User: The target is CATRA-Associated Small Protein domain-containing protein from Pseudofrankia, possibly just one domain of it.
Target sequence: MGSSPVPADNREQALLTLSLARRWRLSAEQWDEVNKTLTELWKALRAGNPAAFAEAADDLLFFGPPREVTDVDGTVVEPAPGKIQERLNTLIHTLTDPSASLAPSDSRHPDRTKP
Starting 77-residue minibinder, the first working design: SRIQKFAALVSEFIETVDDDEFDEGAEELIESIAGSLSLSELKRFVLEFSLIYDDYSLLRRLKKALREKREKKKRKQ

Modelled complex:
């Protein structure tokens, strides 16, 4: 027994935030910060640390839209890069499907139920 | 539900407010929403609003109110 489950409310709110992030258009530097936050969210989930999970989910929520809109210096905003899109989708899948919550790190089997 | 009621109020506000009155009206509306909803409810409201509307001004105000409510809760703990 290593992990405590994340409370359902926190999980649901993280799912909504992750779904929103799939729609965000951010600069490459902003996506790098989102990626770090996704890493913290994933770490908290694996560790069974509900407080850290909630904090990372809150941090994620506050990325979009940014506190100040800055499109200066020719900064291009874009949808999530492929790597980050994949991480968003993996987290959404893991949090949606309770049976998959412990499997993603060890799955080499064909558990591909969605395109 | 209270979240659905406030969502309807926000929608009506967006549809009816004059630009000249937007800042004051938004401040009053957001204060009412943040004062009526718990921290958890406000978080859910902000997320659901984000799914429906692309209004950055209202979303920024909602997130500011959410941050303030979160900070107040931390101080009481």
């Amino acid at each position: 027994m290593g992990s405590s489950p994340v409370p359902a409310d926190n999980r649901e709110q993280a799912l909504l935030t992750l779904s929103l992030a799939r729609r965000w258009r951010l600069s490459a530097e902003q996506w790098d910060e989102v990626n770090k936050t996704l890493t913290e969210l994933w770490k908290a989930l694996r560790a069974g640390n509900p407080a850290a999970f909630a904090e990372a989910a809150d941090d994620l929520l506050f990325f979009g839209p940014p506190r100040e809109v800055t499109d200066v210096d020719g900064t291009v905003v874009e949808p999530a890069p492929g790597k980050i899109q994949e991480r968003l989708n993996t987290l959404i899948h893991t949090l949606t499907d309770p049976s998959a919550s412990l499997a993603p790190s060890d799955s080499r089997h064909p558990d591909r139920t969605k395109p | 539900s209270r979240i659905q009621k406030f969502a309807a109020l926000v929608s009506e506000f967006i549809e009816t407010v004059d630009d000249d009155e937007f800042d004051e009206g938004a401040e009053e509306l957001i204060e009412s929403i943040a004062g009526s909803l718990s921290l958890s409810e406000l978080k859910r409201f902000v997320l659901e609003f984000s799914l429906i509307y692309d209004d950055y001004s209202l979303l920024r105000r909602l997130k500011k109110a959410l941050r303030e409510k979160r900070e107040k809760k931390k101080r009481k703990q």
Every structure and binding outcome discussed here is a computed estimate, and none has been measured. The first candidate carries the substitution leucine 66 to tyrosine, in the binder's helix 4. How does it fare?

Expert: It is predicted to impair binding, so the working design stays as it is. Binder Leu66 rests against target Phe62, a greasy contact. With tyrosine there, the model finds no placement it can trust. A likely reason is size: the larger, partly polar ring may not fit where leucine did.

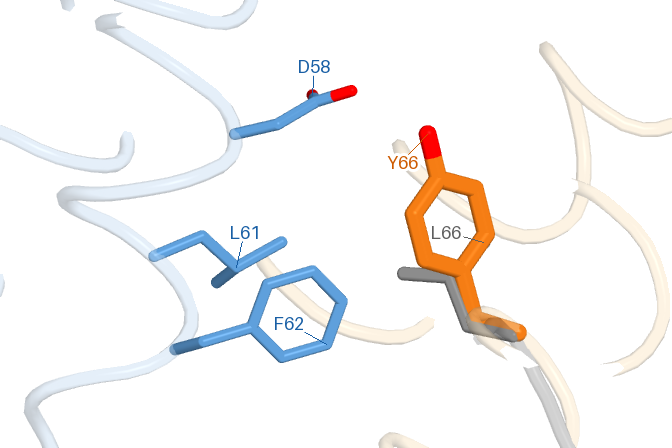
Leucine 66 to tyrosine, laid onto the earlier design's pose, near target Asp58, Leu61 and Phe62; old side chain gray, new one orange, target residues blue. Here and below, any dashes link polar atoms that lie close in one sampled model; the text counts only contacts that most of the models share.

User: Next is lysine 43 to asparagine, in the binder's helix 3. What happens?

Expert: Predicted binding is reduced, and lysine 43 is kept. Lys43 lies along target Gln13 and forms a salt bridge with target Asp58. Asparagine is shorter and uncharged, so it cannot form that salt bridge, which probably explains the loss. The candidate's modelled pose is not dependable.

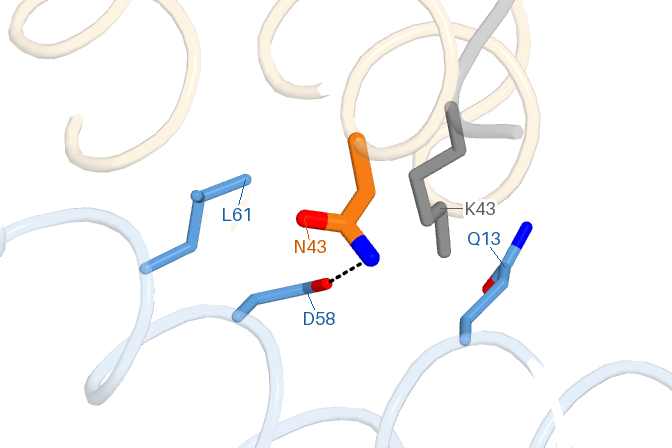
Lysine 43 to asparagine, with target Gln13, Asp58 and Leu61.

User: Back to position 66, this time leucine to alanine. Does that change the prediction?

Expert: Predicted binding is essentially unchanged, so the substitution is not carried forward. The small Ala66 still touches target Phe62. Elsewhere, binder Val46 now meets target Leu61 and binder Leu59 reaches target Pro66. Those new contacts may offset the smaller side chain.

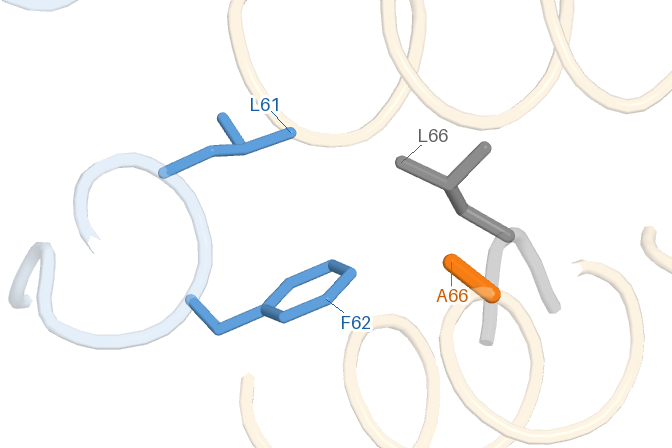
Leucine 66 to alanine, with target Leu61 and Phe62.

User: What about leucine 47 to isoleucine, in helix 3?

Expert: This one comes out level with the working design in predicted affinity, and leucine stays. Leu47 sits among target Gln13, Leu16, Thr17 and Leu61. Isoleucine keeps Leu16 and Leu61, picks up Leu20, and gives up Gln13 and Thr17. Nearby, binder Ser40 gains a hydrogen bond to target Asp9, and Val46 touches Leu61. The two side chains are similar in size and equally hydrophobic, which fits the even result.

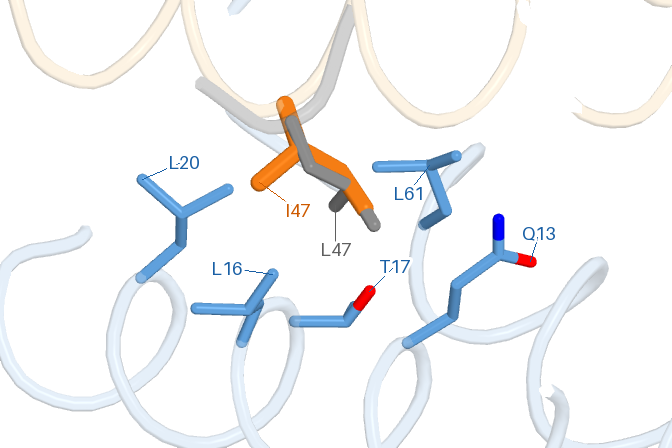
Leucine 47 to isoleucine, with target Gln13, Leu16, Thr17, Leu20 and Leu61.

User: The next candidate has arginine 44 to threonine, also in helix 3. Where does it land?

Expert: It is predicted to improve binding, and Thr44 joins the working design. Arg44 only grazes target Gln13, whereas Thr44 hydrogen-bonds to it. Binder Ser40 also gains a side-chain hydrogen bond to Gln13. A small polar residue seems to suit this polar spot better than a long charged one.

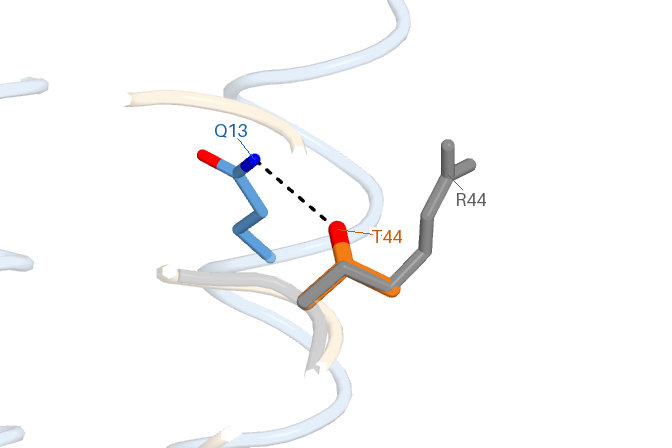
Arginine 44 to threonine, with target Gln13.

User: With Thr44 in place, consider lysine 43 to arginine. The positive charge is retained; what is the outcome?

Expert: The candidate is predicted to bind more weakly, so Lys43 remains. Lysine's contact with target Gln13 and its salt bridge with Asp58 are no longer seen in any reliable pose. Since arginine is also positive, charge alone does not appear to be enough here; its bulkier end group may fit less well.

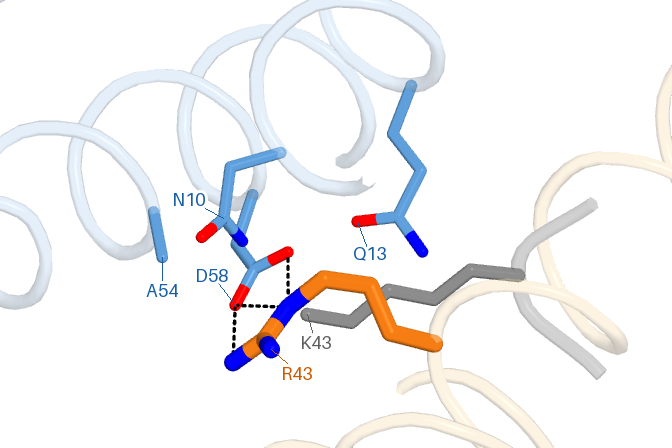
Lysine 43 to arginine, with target Asn10, Gln13, Ala54 and Asp58.

User: Now serine 40 to glutamate, in helix 3. What is the verdict?

Expert: Predicted binding is much reduced, and Ser40 is kept. Ser40 bonds to target Gln13 through both its backbone and its side chain. With glutamate, the modelled interface becomes unreliable. Glutamate is larger and negatively charged, and target Asp9, also negative, is close by, so repulsion is a plausible cause.

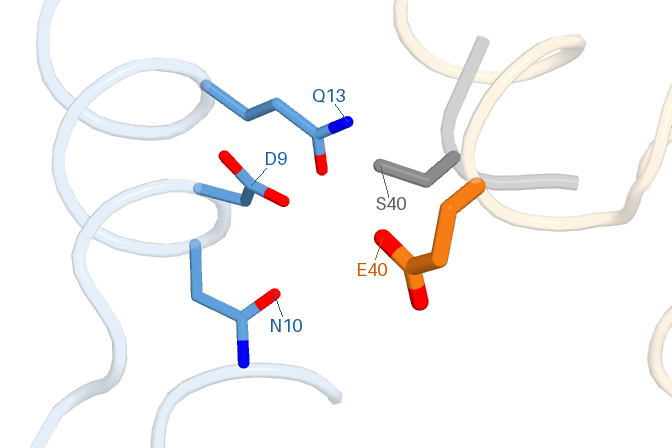
Serine 40 to glutamate, with target Asp9, Asn10 and Gln13.

User: Arginine 70 to tyrosine is next, in helix 4. How does that compare?

Expert: It is predicted to impair binding severely, and the working design is untouched. Arg70 makes salt bridges with target Glu55 and Asp58 and lies against Asp58. Tyrosine has no positive charge to offer these two acids, the likely reason the model no longer settles on a firm pose.

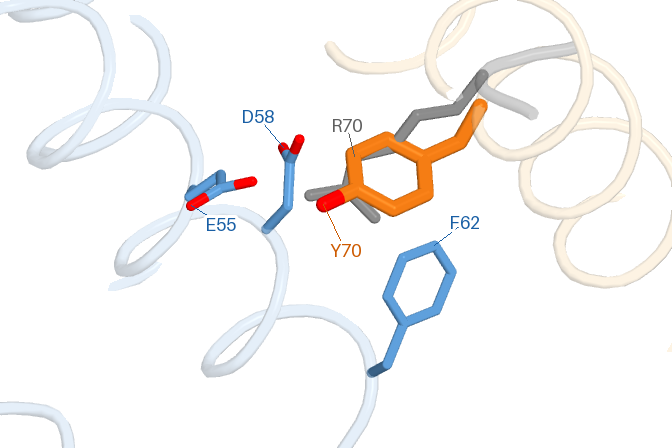
Arginine 70 to tyrosine, with target Glu55, Asp58 and Phe62.

User: And arginine 70 to lysine?

Expert: Predicted affinity is higher, so Lys70 is carried forward. Lysine keeps both salt bridges, to target Glu55 and Asp58, as well as the contact with Asp58. Binder Tyr56 also comes to rest on target Pro66. Retaining the positive charge explains why the site still works, but the contacts at position 70 don't show why lysine should beat arginine.

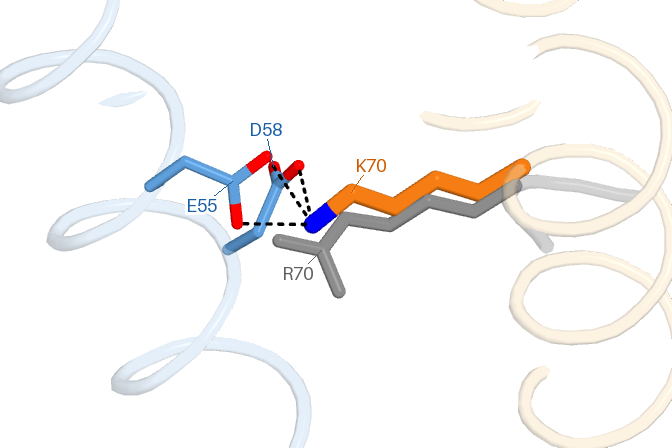
Arginine 70 to lysine, with target Glu55 and Asp58.

User: Position 47 returns, now as leucine to proline. What is predicted?

Expert: Predicted binding falls sharply, and Leu47 stays. Leucine's contacts with target Gln13, Leu16, Thr17 and Leu61 give way to a pose the model cannot support. Proline disrupts helices, and position 47 is within helix 3, so damage to the binder's own shape is a reasonable inference.

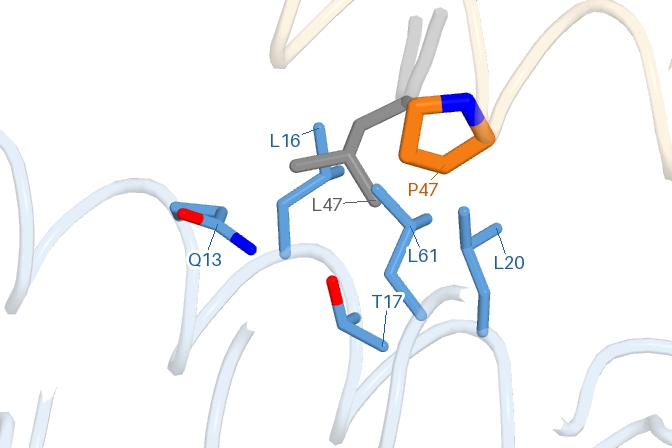
Leucine 47 to proline, with target Gln13, Leu16, Thr17, Leu20 and Leu61.

User: The next candidate has alanine 7 to leucine, in helix 1. Does it matter?

Expert: Yes: it is predicted to bind more tightly, and Leu7 enters the working design. Neither alanine nor leucine has a lasting contact with the target, so the contacts don't explain the gain. An effect within the binder itself is possible, but nothing here establishes it.

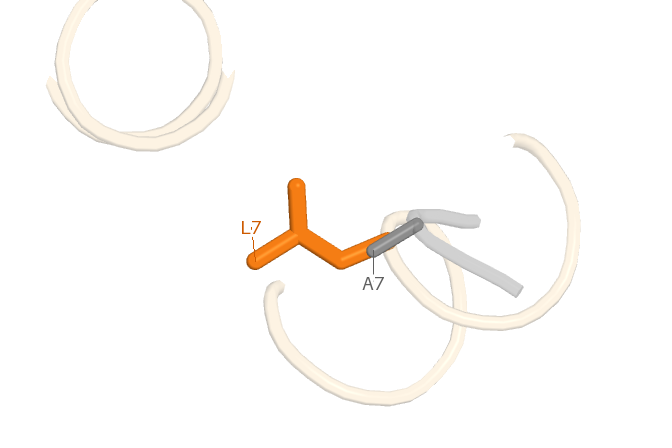
Alanine 7 to leucine; no target residue is close enough to be drawn.

User: Then leucine 47 to glutamine. What does a polar side chain do there?

Expert: The substitution is predicted to weaken binding greatly, so it is dropped. Leu47 fits against target Leu16 and Leu61, along with Gln13 and Thr17. Glutamine is similar in length but polar, and probably a poor partner for those leucines. No trustworthy pose emerges.

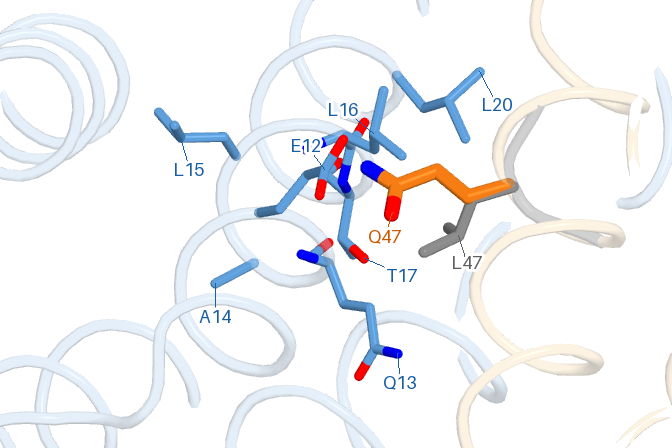
Leucine 47 to glutamine, laid onto the earlier design's pose, with target Glu12, Gln13, Ala14, Leu15, Leu16, Thr17 and Leu20.

User: Consider leucine 51 to alanine, further along helix 3.

Expert: Predicted binding holds about level, and Leu51 is retained. Leucine sits on target Leu20, while the shorter alanine only brushes Leu20 and Arg23. Binder Leu59 gains a contact with target Pro65, which may compensate. Position 51 looks tolerant of a smaller side chain.

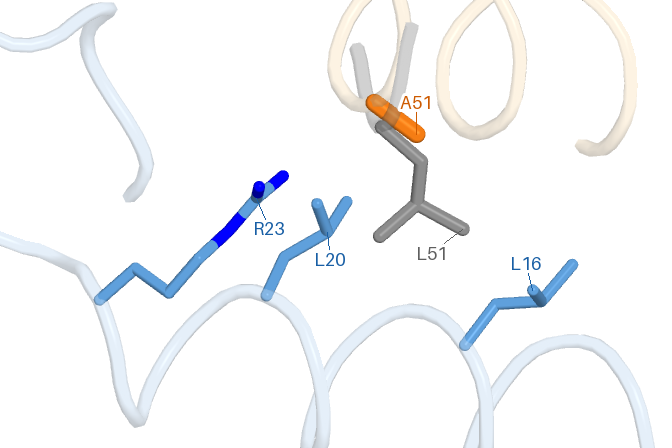
Leucine 51 to alanine, with target Leu16, Leu20 and Arg23.

User: Serine 40 now becomes valine. How does this candidate do?

Expert: Much worse, by prediction: affinity is expected to drop steeply, and serine stays. In the working design, Ser40's side chain hydrogen-bonds to target Asp9 and Gln13, and its backbone bonds to Gln13. Valine keeps only the backbone bond. Its side chain is nonpolar and cannot replace the others, which probably accounts for the loss.

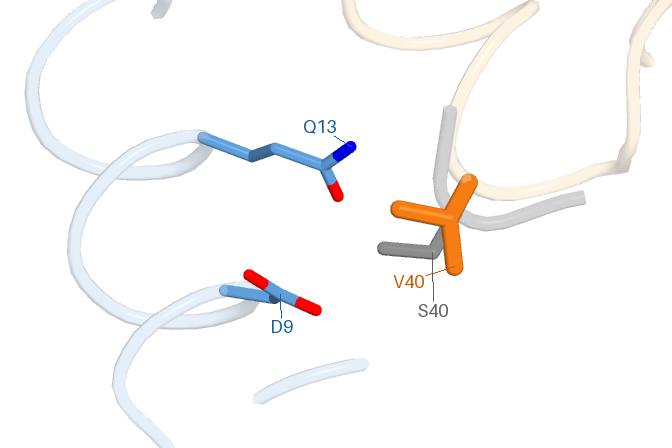
Serine 40 to valine, with target Asp9 and Gln13.

User: What about leucine 66 to proline, in helix 4?

Expert: It is predicted to impair binding heavily, so Leu66 remains. Leucine touches target Leu61 and Phe62; with proline, the model offers no convincing interface. Alanine was tolerated here, so loss of side-chain bulk is an unlikely cause. Proline's disruption of the helix is a better guess.

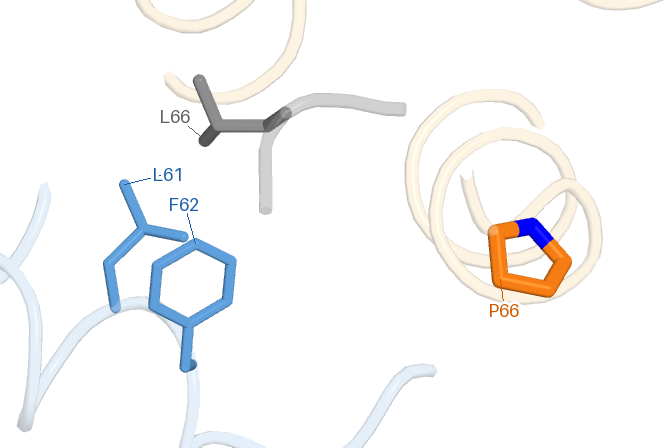
Leucine 66 to proline, laid onto the earlier design's pose, with target Leu61 and Phe62.

User: Next, tyrosine 56 to tryptophan, in the loop before helix 4.

Expert: Predicted binding is about the same, and Tyr56 is kept. Tyrosine lies against target Pro66 and Arg67. The larger tryptophan holds those and also reaches Pro65 and Glu68. More surface contact, then, does not bring a predicted gain here.

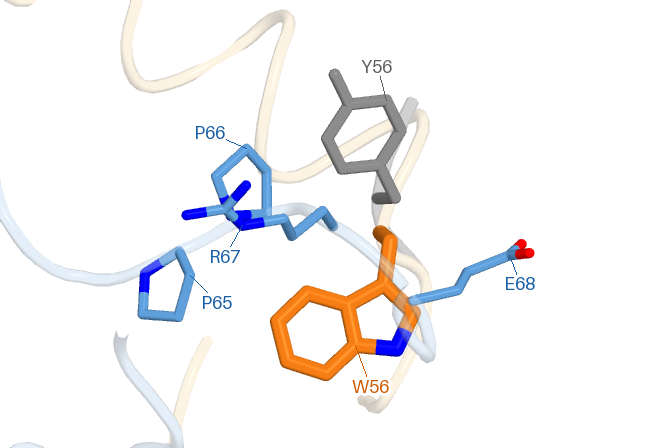
Tyrosine 56 to tryptophan, with target Pro65, Pro66, Arg67 and Glu68.

User: And tyrosine 56 to histidine?

Expert: Predicted binding is improved, and His56 is carried forward. Histidine itself has no lasting contact with the target. Instead, binder Arg60 settles on target Pro66 and hydrogen-bonds to the backbone of Arg67, while binder Lys63 touches Leu61. Perhaps the smaller ring leaves room for Arg60 to take over.

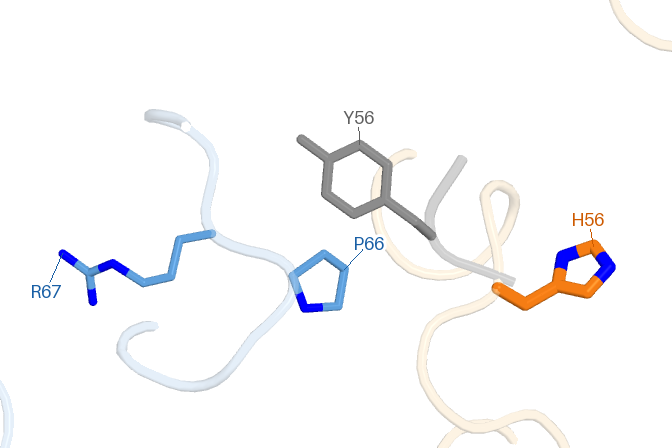
Tyrosine 56 to histidine, with target Pro66 and Arg67.

User: Phenylalanine 6 to tyrosine, in helix 1, is the next candidate. What is its effect?

Expert: There is no meaningful change in predicted affinity, and Phe6 stays. Neither side chain has a steady contact with the target, so the interface gives little reason to expect a difference.

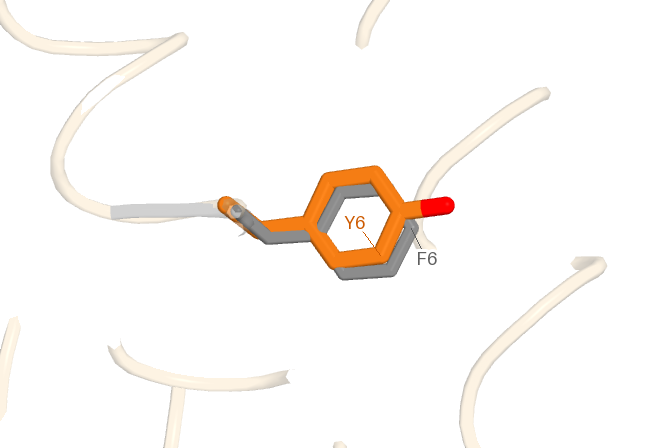
Phenylalanine 6 to tyrosine; no target residue is close enough to be drawn.

User: Now lysine 43 to glutamine. What is the result?

Expert: Predicted binding is far weaker, and Lys43 is retained. Lysine lies against target Gln13 and Asp58 and forms a salt bridge with Asp58. Glutamine is polar but uncharged, so that salt bridge is lost, the probable reason no dependable pose remains.

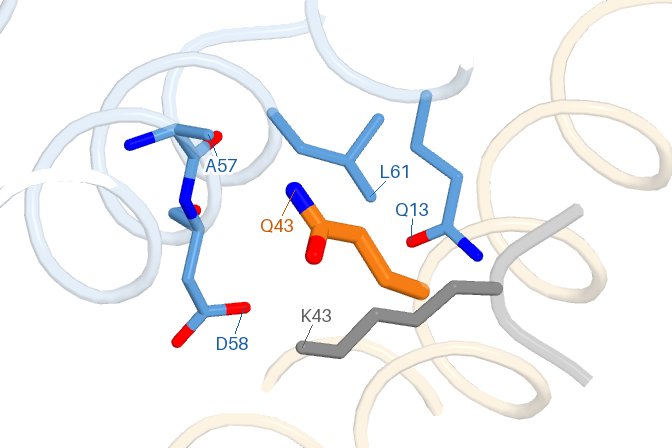
Lysine 43 to glutamine, with target Gln13, Ala57, Asp58 and Leu61.

User: That was the last candidate. Which design is best overall?

Expert: The best is the working design with leucine 7, threonine 44, histidine 56 and lysine 70. It is predicted to bind far more tightly than the starting design, and its modelled interface is a confident one.
Final design: SRIQKFLALVSEFIETVDDDEFDEGAEELIESIAGSLSLSELKTFVLEFSLIYDDHSLLRRLKKALREKKEKKKRKQ

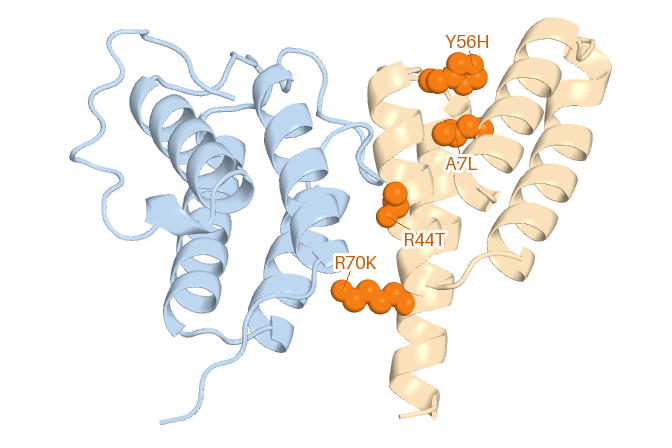
The whole final complex, target pale blue and binder pale orange, with the side chains that differ from the start as orange spheres.

User: What does this target want from a binder?

Expert: The predictions favor two binder helices, 3 and 4, that match the target's polar, greasy and acidic patches in turn.

Near target Asp9 and Gln13, they favor small, uncharged polar side chains: serine at 40 and threonine at 44. Glutamate and valine at 40 both fare far worse.

Facing target Asp58, lysine is favored at 43. Asparagine, glutamine and even arginine are all predicted to be weaker. At 70, near Glu55 and Asp58, a positive charge is favored, with lysine ahead of arginine and tyrosine far behind.

Against target Leu16 and Leu61, position 47 calls for a hydrophobic side chain. Leucine and isoleucine score alike, while glutamine and proline are poor. Position 66, by Leu61 and Phe62, accepts leucine or alanine but not tyrosine or proline. Position 51, by Leu20, also tolerates alanine.

By the target's Pro66 and Arg67, a large aromatic at 56 isn't needed: histidine is favored, with Arg60 making the contacts. Lys63, which touches Leu61 and Phe62 and bonds to nearby backbone, also looks useful in the final model, though no substitution tests it or Arg60.

What to avoid, then, is proline within these helices, negative charge near Asp9, and loss of positive charge beside Glu55 and Asp58. Leucine at 7 is favored too, but for reasons the contacts leave open.